# Fitting a minibinder to a Thermincola DUF4911 protein

How do you cover a greasy patch surrounded by charges? This site on the DUF4911 domain-containing protein from Thermincola has hydrophobic side chains on its strands, with acidic and basic residues nearby and a long loop alongside. Burying nonpolar surface is generally favorable, but polar groups that lose their water need new partners.

The target sequence: MGRRYKGKFCNRIQPDMLGTGEVYYEVRVDTDKINFFTKILEAHERLAFVVQVDPARGTLGMLSTKSQEHELMQVLQSLPLKIEIL

The starting minibinder, 94 residues long: SRSRLSKAEMADLFIRVLERLVAKGNYLEASNLALASRQVIGPRGEEEVRGASAADRRKFRRLMRFIENPDDPDTEMTMEEIIAALRVFRRAVQ

All structures and outcomes here are a model's predictions, plausible but unmeasured. Each candidate adds mutations to the template, meaning the best design so far.

## R4H

Is R4H a gain or a loss for binding? A predicted loss, so the template stays. The binder's loop residue Arg4 forms a salt bridge with target Glu71 and hydrogen bonds to His44 and the Glu45 backbone. Shorter, mostly neutral histidine probably cannot do the same, though this candidate has no reliable pose to inspect.

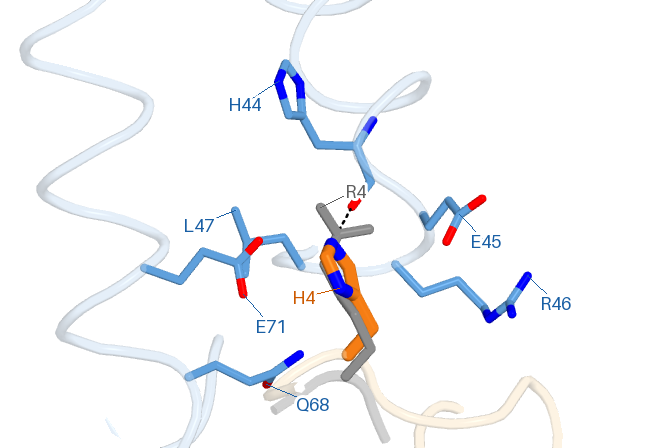
R4H, with the old side chain gray, the new one orange and target residues, including His44, Glu45 and Glu71, blue. Only one of the repeated predictions is pictured each time, with dashes for its possible hydrogen bonds; the discussion ignores those that don't recur across predictions.

## S1N and R20K

Do S1N and R20K affect predicted binding? They don't appear to, and neither is kept. In binder helix 1, Lys20 preserves arginine's salt bridge to target Glu22 but not its packing on Gly19, so the charge may be enough here. At the binder's tip, Asn1 gives up only a glancing contact with target Glu71.

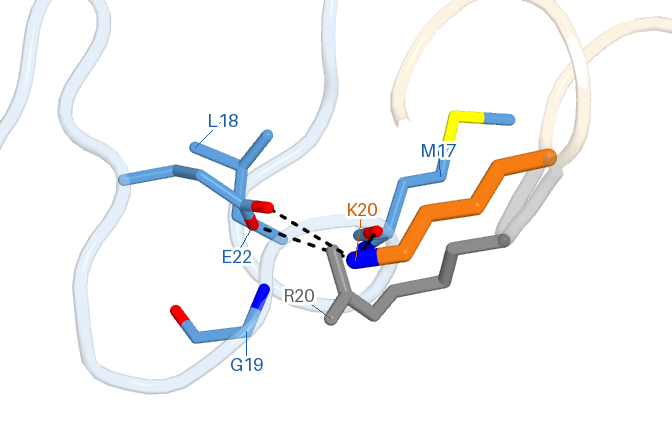
R20K beside target Gly19 and Glu22.

## E81Q

Is E81Q an improvement or a regression? Neither: it is modelled on par with the template, which stays. Neutralizing Glu81 in binder helix 5 removes a salt bridge to the target's Arg4, suggesting that this pair contributes little.

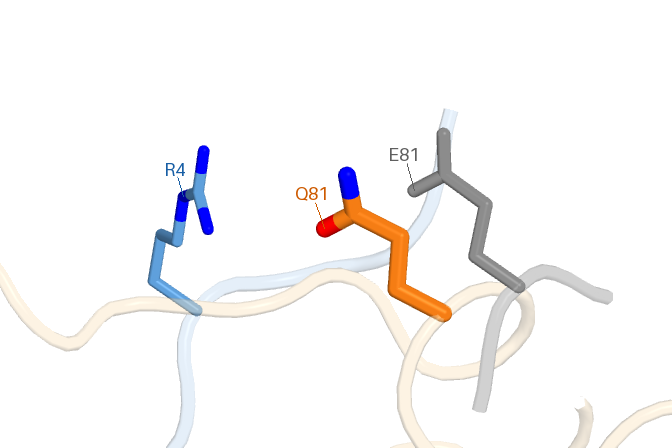
E81Q beside target Arg4.

## V40A

Would V40A hurt how the binder sticks? No real effect is predicted, and valine stays. In binder helix 2, alanine still rests against target Phe49 as valine does, so the extra bulk seems dispensable.

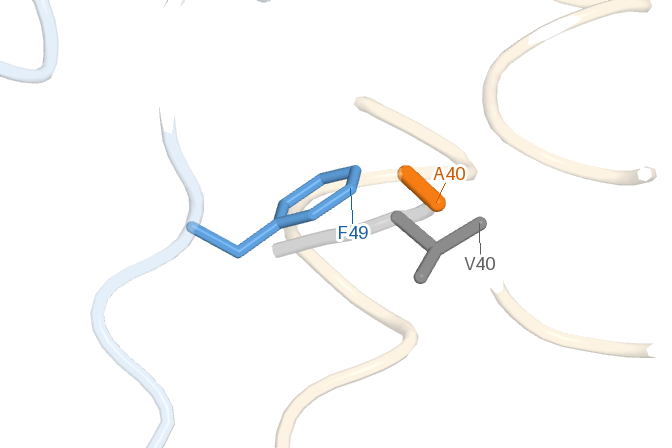
V40A beside target Phe49.

## R20F, E29A and N32R

Do R20F, E29A and N32R make a better binder? No, a far worse one is predicted, and they are dropped. In the template, Arg20 pairs with target Glu22, Glu29 lies against target Asn11, Ile13 and Met17, and Asn32 hydrogen bonds to target Gln52 and the Asn11 backbone. Replacing so much polar chemistry may be too disruptive, but the candidate cannot be placed reliably and no one mutation can be blamed.

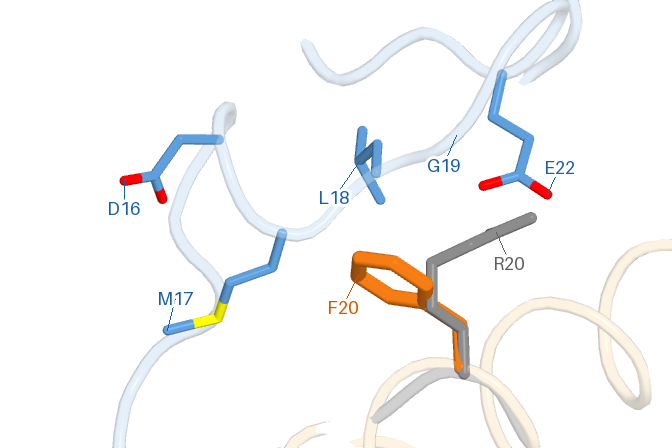
R20F laid onto the earlier design's pose, near target Met17, Gly19 and Glu22.

## F14Y, R20L and E29R

Would you call F14Y, R20L and E29R a gain or a loss? A large predicted loss, leaving the template unchanged. The binder adds a hydroxyl to the ring that meets target Phe49, removes a charge paired with Glu22, and reverses a charge near Ile13. Any of these could matter, and no dependable pose emerges to tell them apart.

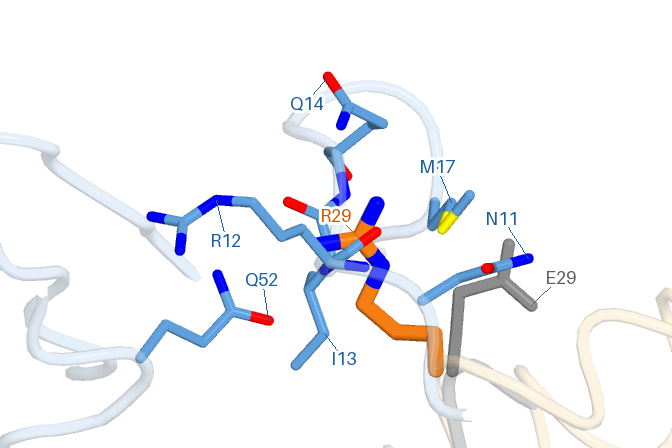
E29R laid onto the earlier design's pose, near target Asn11, Ile13 and Met17.

## S1N, S3T and L21Y

Do S1N, S3T and L21Y change binding? They seem to: predicted binding improves greatly, and this becomes the template.

In binder helix 1, Tyr21 keeps leucine's contact with target Met17 and adds a hydrogen bond to the Gln14 backbone. Binder Arg20 also gains packing and a hydrogen bond with target Met17. The binder's Asn1 has no stable contact and its Thr3 only grazes target Ser67 and Gln68. The region around target Met17 is thus a plausible source of the gain, though no mutation is tested alone.

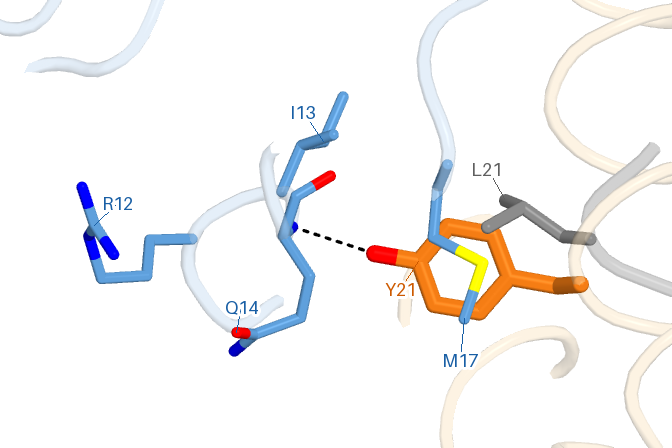
L21Y beside target Ile13, Gln14 and Met17.

## L35I, E76D and E80R

Are L35I, E76D and E80R a step forward or back? Neither in the model, so they are set aside. Binder loop residue 76 trades contacts with target Arg4, Tyr5 and Lys6 for a salt bridge to Arg3. Binder Ile35 loses leucine's packing on target Gly7 and Lys8, while position 80 has little contact to lose. The changes may cancel, or each may matter little.

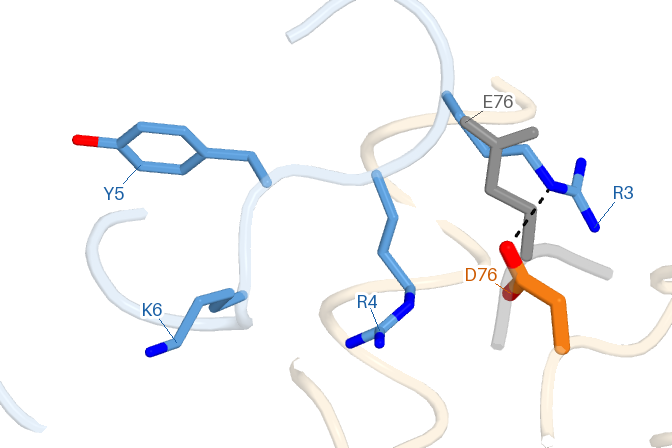
E76D beside target Arg3, Arg4, Tyr5 and Lys6.

## N26V

Would N26V weaken the binder's hold? No, it is predicted to help, and it joins the template. The binder's loop residue Asn26 only brushes target Met17, whereas valine settles against Cys10. The pose shifts, bringing binder Leu13 onto target Phe49, binder Tyr21 onto target Ile13, and binder Tyr27 onto target Phe9, while Tyr21 loses its hydrogen bond. The nonpolar replacement appears to favor a better-packed arrangement overall.

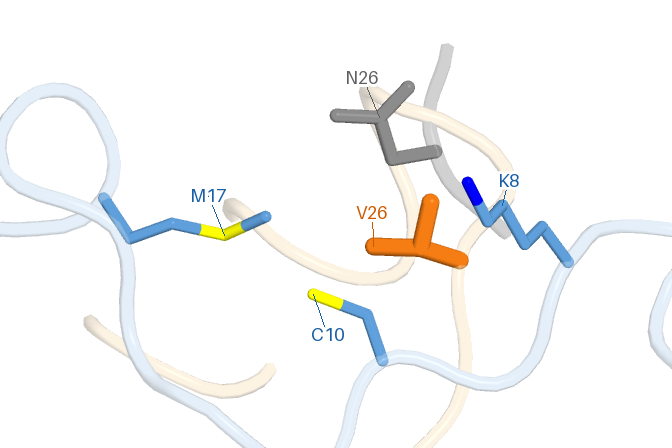
N26V beside target Lys8, Cys10 and Met17.

## Y21A and L35F

Do Y21A and L35F make this a better binder? Yes, by prediction, and both carry forward. In binder helix 2, Phe35 extends leucine's contact with target Val50 to Thr38 and Val53. Binder Ala21 loses target Ile13 but still touches Met17. The broad ring at 35 may outweigh the trimming at 21, though their effects are not separated. Tyrosine is evidently not required in this combination.

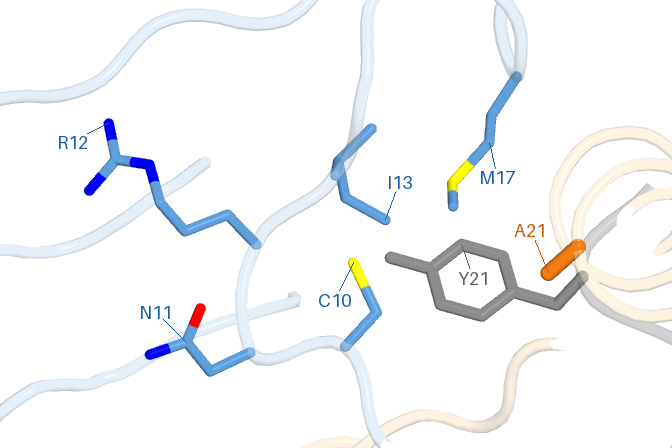
Y21A beside target Ile13 and Met17.

## R4L

Is R4L a gain or a loss, in your view? The model sees a large loss, and arginine stays. Binder Leu4 packs against target Glu45 and Leu47, but cannot reproduce the Glu71 salt bridge or the hydrogen bonds to the His44 and Glu45 backbones. Together with the histidine result, this suggests the site depends on arginine's reach, charge and hydrogen bond donors.

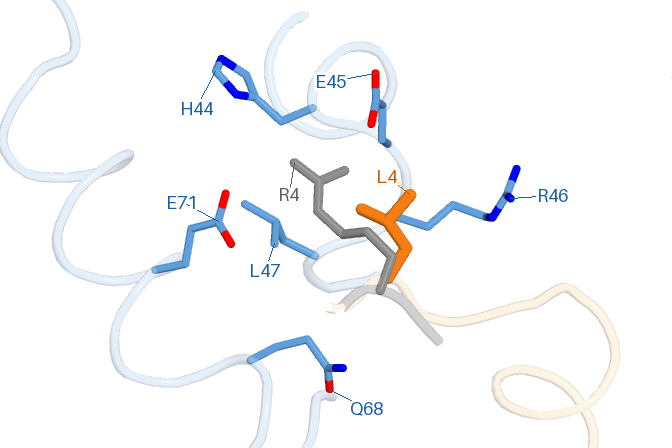
R4L beside target His44, Glu45, Leu47 and Glu71.

## L5V and E29F

Do L5V and E29F alter binding? Not appreciably in the model, so the template stands. Binder Val5 loses leucine's packing on target Thr65 but still meets Gln68 and bonds to Arg46 through its own backbone. Binder Phe29 retains glutamate's contact with target Phe9 and adds Asn11. Both loop positions seem to keep their main roles.

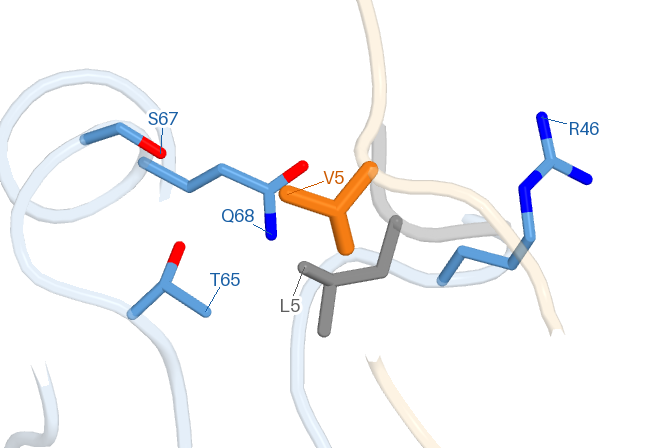
L5V beside target Arg46, Thr65 and Gln68.

## A36D

Is A36D an improvement or a regression? A large predicted regression, and it is discarded. Ala36 in binder helix 2 sits against target Phe49 and Val51, while aspartate keeps only Val51. Binder Asn32 and Phe35 lose contacts too. The likely cost is pressing a larger, charged group onto a nonpolar surface.

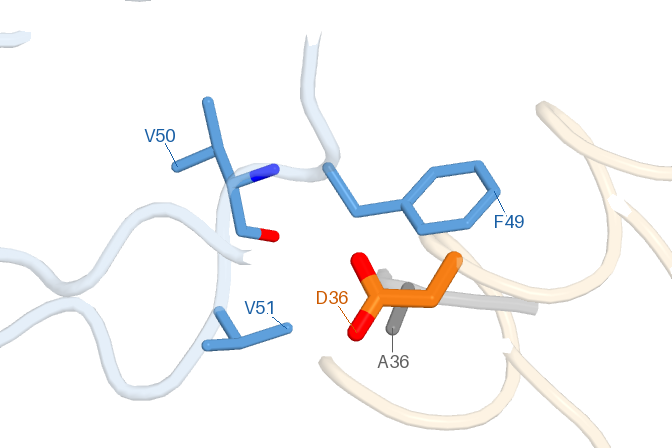
A36D beside target Phe49, Val50 and Val51.

## V17F, E29S and N32D

Would V17F, E29S and N32D hurt binding? No real effect is expected, and none is adopted. In binder helix 1, Phe17 keeps target Ile13 and Leu63 and adds Met17, but binder Arg20 and Ala21 each lose an interaction with that methionine, perhaps an even trade. Binder Ser29 still meets target Phe9, and binder Asp32 preserves asparagine's hydrogen bond to the target's Val53 backbone.

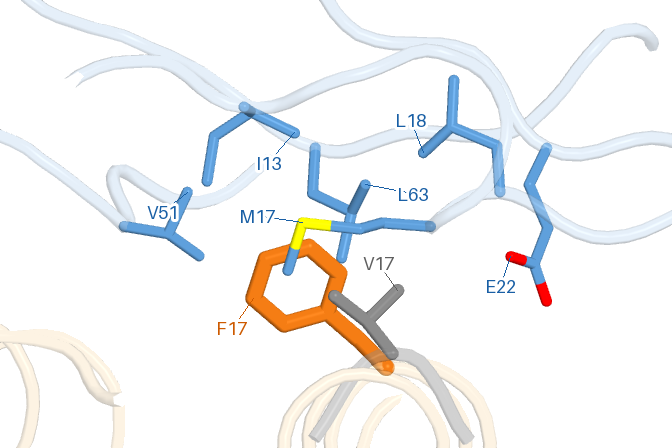
V17F beside target Ile13, Met17 and Leu63.

## L13E and L28N

Do L13E and L28N improve the binder? No, predicted binding is far worse, and both leucines stay. Leu13 in binder helix 1 nestles among target Glu22, Phe49, Leu63 and Ser64, and binder Leu28 covers target Cys10. Glutamate at 13 would plausibly bury a charge next to another acid. Without a trustworthy pose or separate tests, that remains an inference.

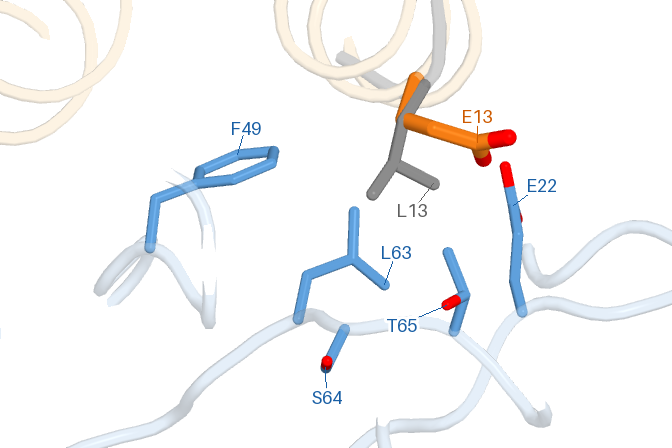
L13E beside target Glu22, Phe49 and Leu63.

## L5D, Y27K and Q39W

Do L5D, Y27K and Q39W add up to a gain or a loss? A large computed loss, so none survives.

Binder Asp5 loses leucine's hold on target Arg46, Thr65 and Gln68. Binder Tyr27 lies along the target's long loop, pairing backbones with Lys8 and Cys10, whereas lysine only skims that loop. Binder Trp39 touches more surface, adding target Thr38 and Leu41, but lacks glutamine's hydrogen bond to the Val50 backbone. The pose shifts and binder Arg4 loses contacts, so the damage may have several sources.

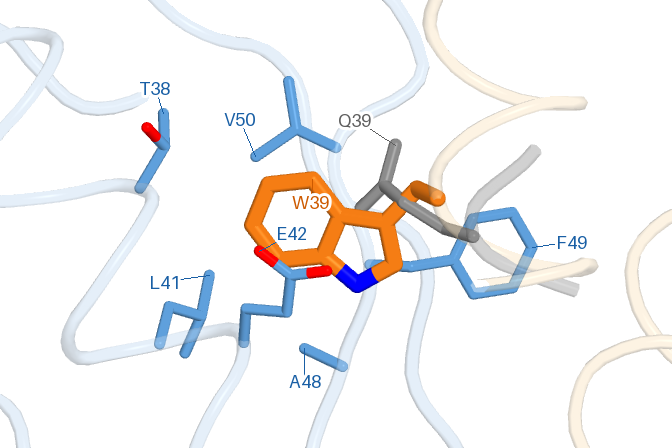
Q39W beside target Thr38, Glu42, Phe49 and Val50.

## T3S, M10K and E48D

Do T3S, M10K and E48D affect binding? They seem to: it weakens sharply in the model, and the template holds. Binder Ser3 loses the hydrogen bonds that threonine now makes with target Gln68 and Glu71. In binder helix 1, Lys10 keeps target Phe49 but loses methionine's contact with Arg46, possibly through charge repulsion. Binder position 48 has no stable target contact either way, making the other two the likelier causes.

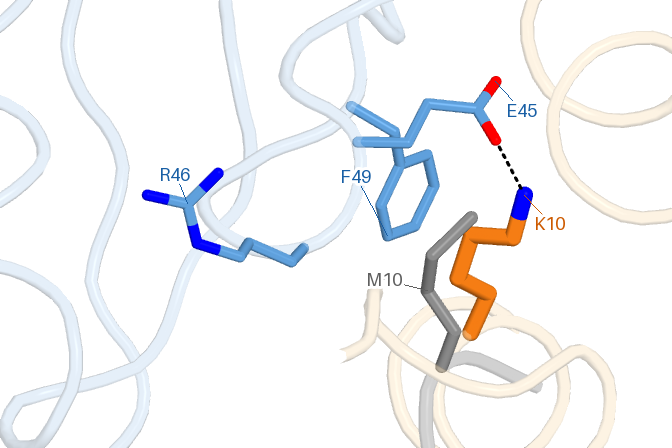
M10K beside target Glu45, Arg46 and Phe49.

## L13I

Is L13I an advance or a setback? A predicted setback, so leucine remains. Binder Ile13 still meets target Glu22, Phe49 and Leu63, but misses Ser64. Nearby, binder Arg20 loses its salt bridge to target Glu22 and its hydrogen bond to Met17. Branching closer to the backbone may change how helix 1 seats.

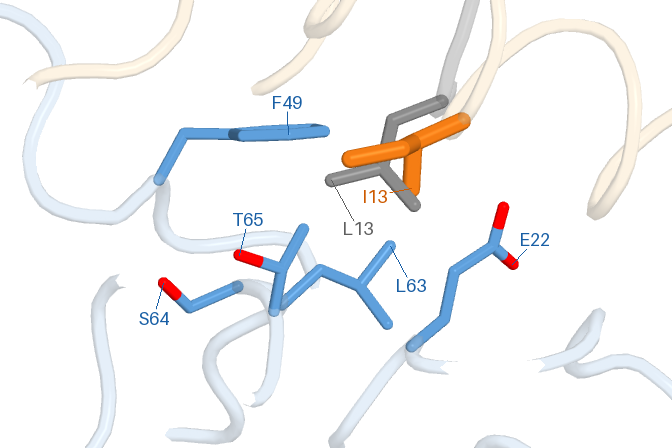
L13I beside target Glu22, Phe49, Leu63 and Ser64.

## A36Q

Would A36Q hurt how the binder sticks? Yes, it is predicted to hurt badly, and alanine stays. Binder Gln36 gains a hydrogen bond to the target's Val51 backbone but loses Phe49, and binder Val17, Lys24 and Asn32 each shed a contact. Since neutral glutamine fares poorly just as aspartate does, size or polarity seems a better explanation than charge alone.

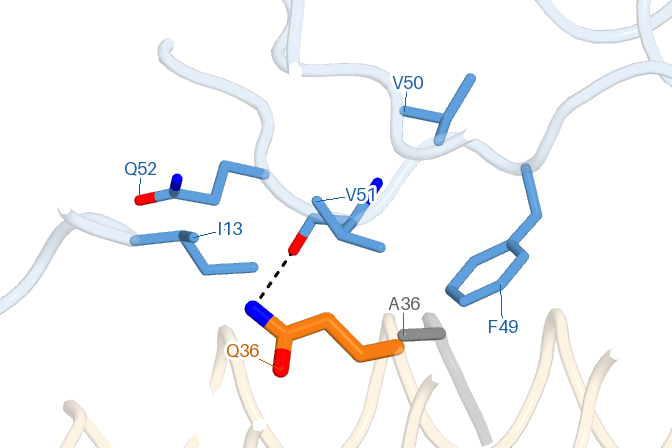
A36Q beside target Phe49, Val50 and Val51.

## The resulting design

The best design is the candidate that introduces Y21A and L35F. Relative to the start it carries S1N, S3T, L21A, N26V and L35F, and it is predicted to bind far better, with a confidently modelled interface.

Its sequence: NRTRLSKAEMADLFIRVLERAVAKGVYLEASNLAFASRQVIGPRGEEEVRGASAADRRKFRRLMRFIENPDDPDTEMTMEEIIAALRVFRRAVQ

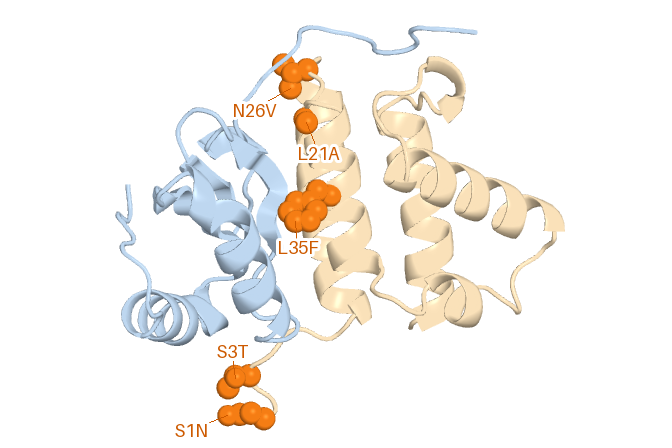
The whole final complex, with the target pale blue, the binder pale orange and side chains that differ from the start as orange spheres.

## What this target wants from a binder

The predictions favor a closely fitted nonpolar center over target Phe49, Val51 and Leu63, supplied by binder Met10, Leu13, Phe14, Val17 and Ala36. Position 36 does best small, and position 13 prefers leucine even to its isomer. Beside this center, the model favors valine at binder position 26 against target Cys10, and an aromatic ring at 35, at least when paired with alanine at 21.

Around the edge, the clearest polar requirement is binder Arg4, reaching target Glu71 and the His44 and Glu45 backbones. The favored design also keeps binder Thr3's hydrogen bonds, backbone pairing at binder Leu5 and Tyr27, and a positive residue at 20 facing target Glu22, though that evidence comes from combined mutations. Binder positions 1, 29, 40 and 81 appear more forgiving.

The predictions argue against larger polar residues at binder position 36, against replacing its Arg4 and, less directly, against charges at 5, 10, 13 and 27. An extra hydrogen bond or a bigger side chain is unlikely to pay if it unseats its neighbors.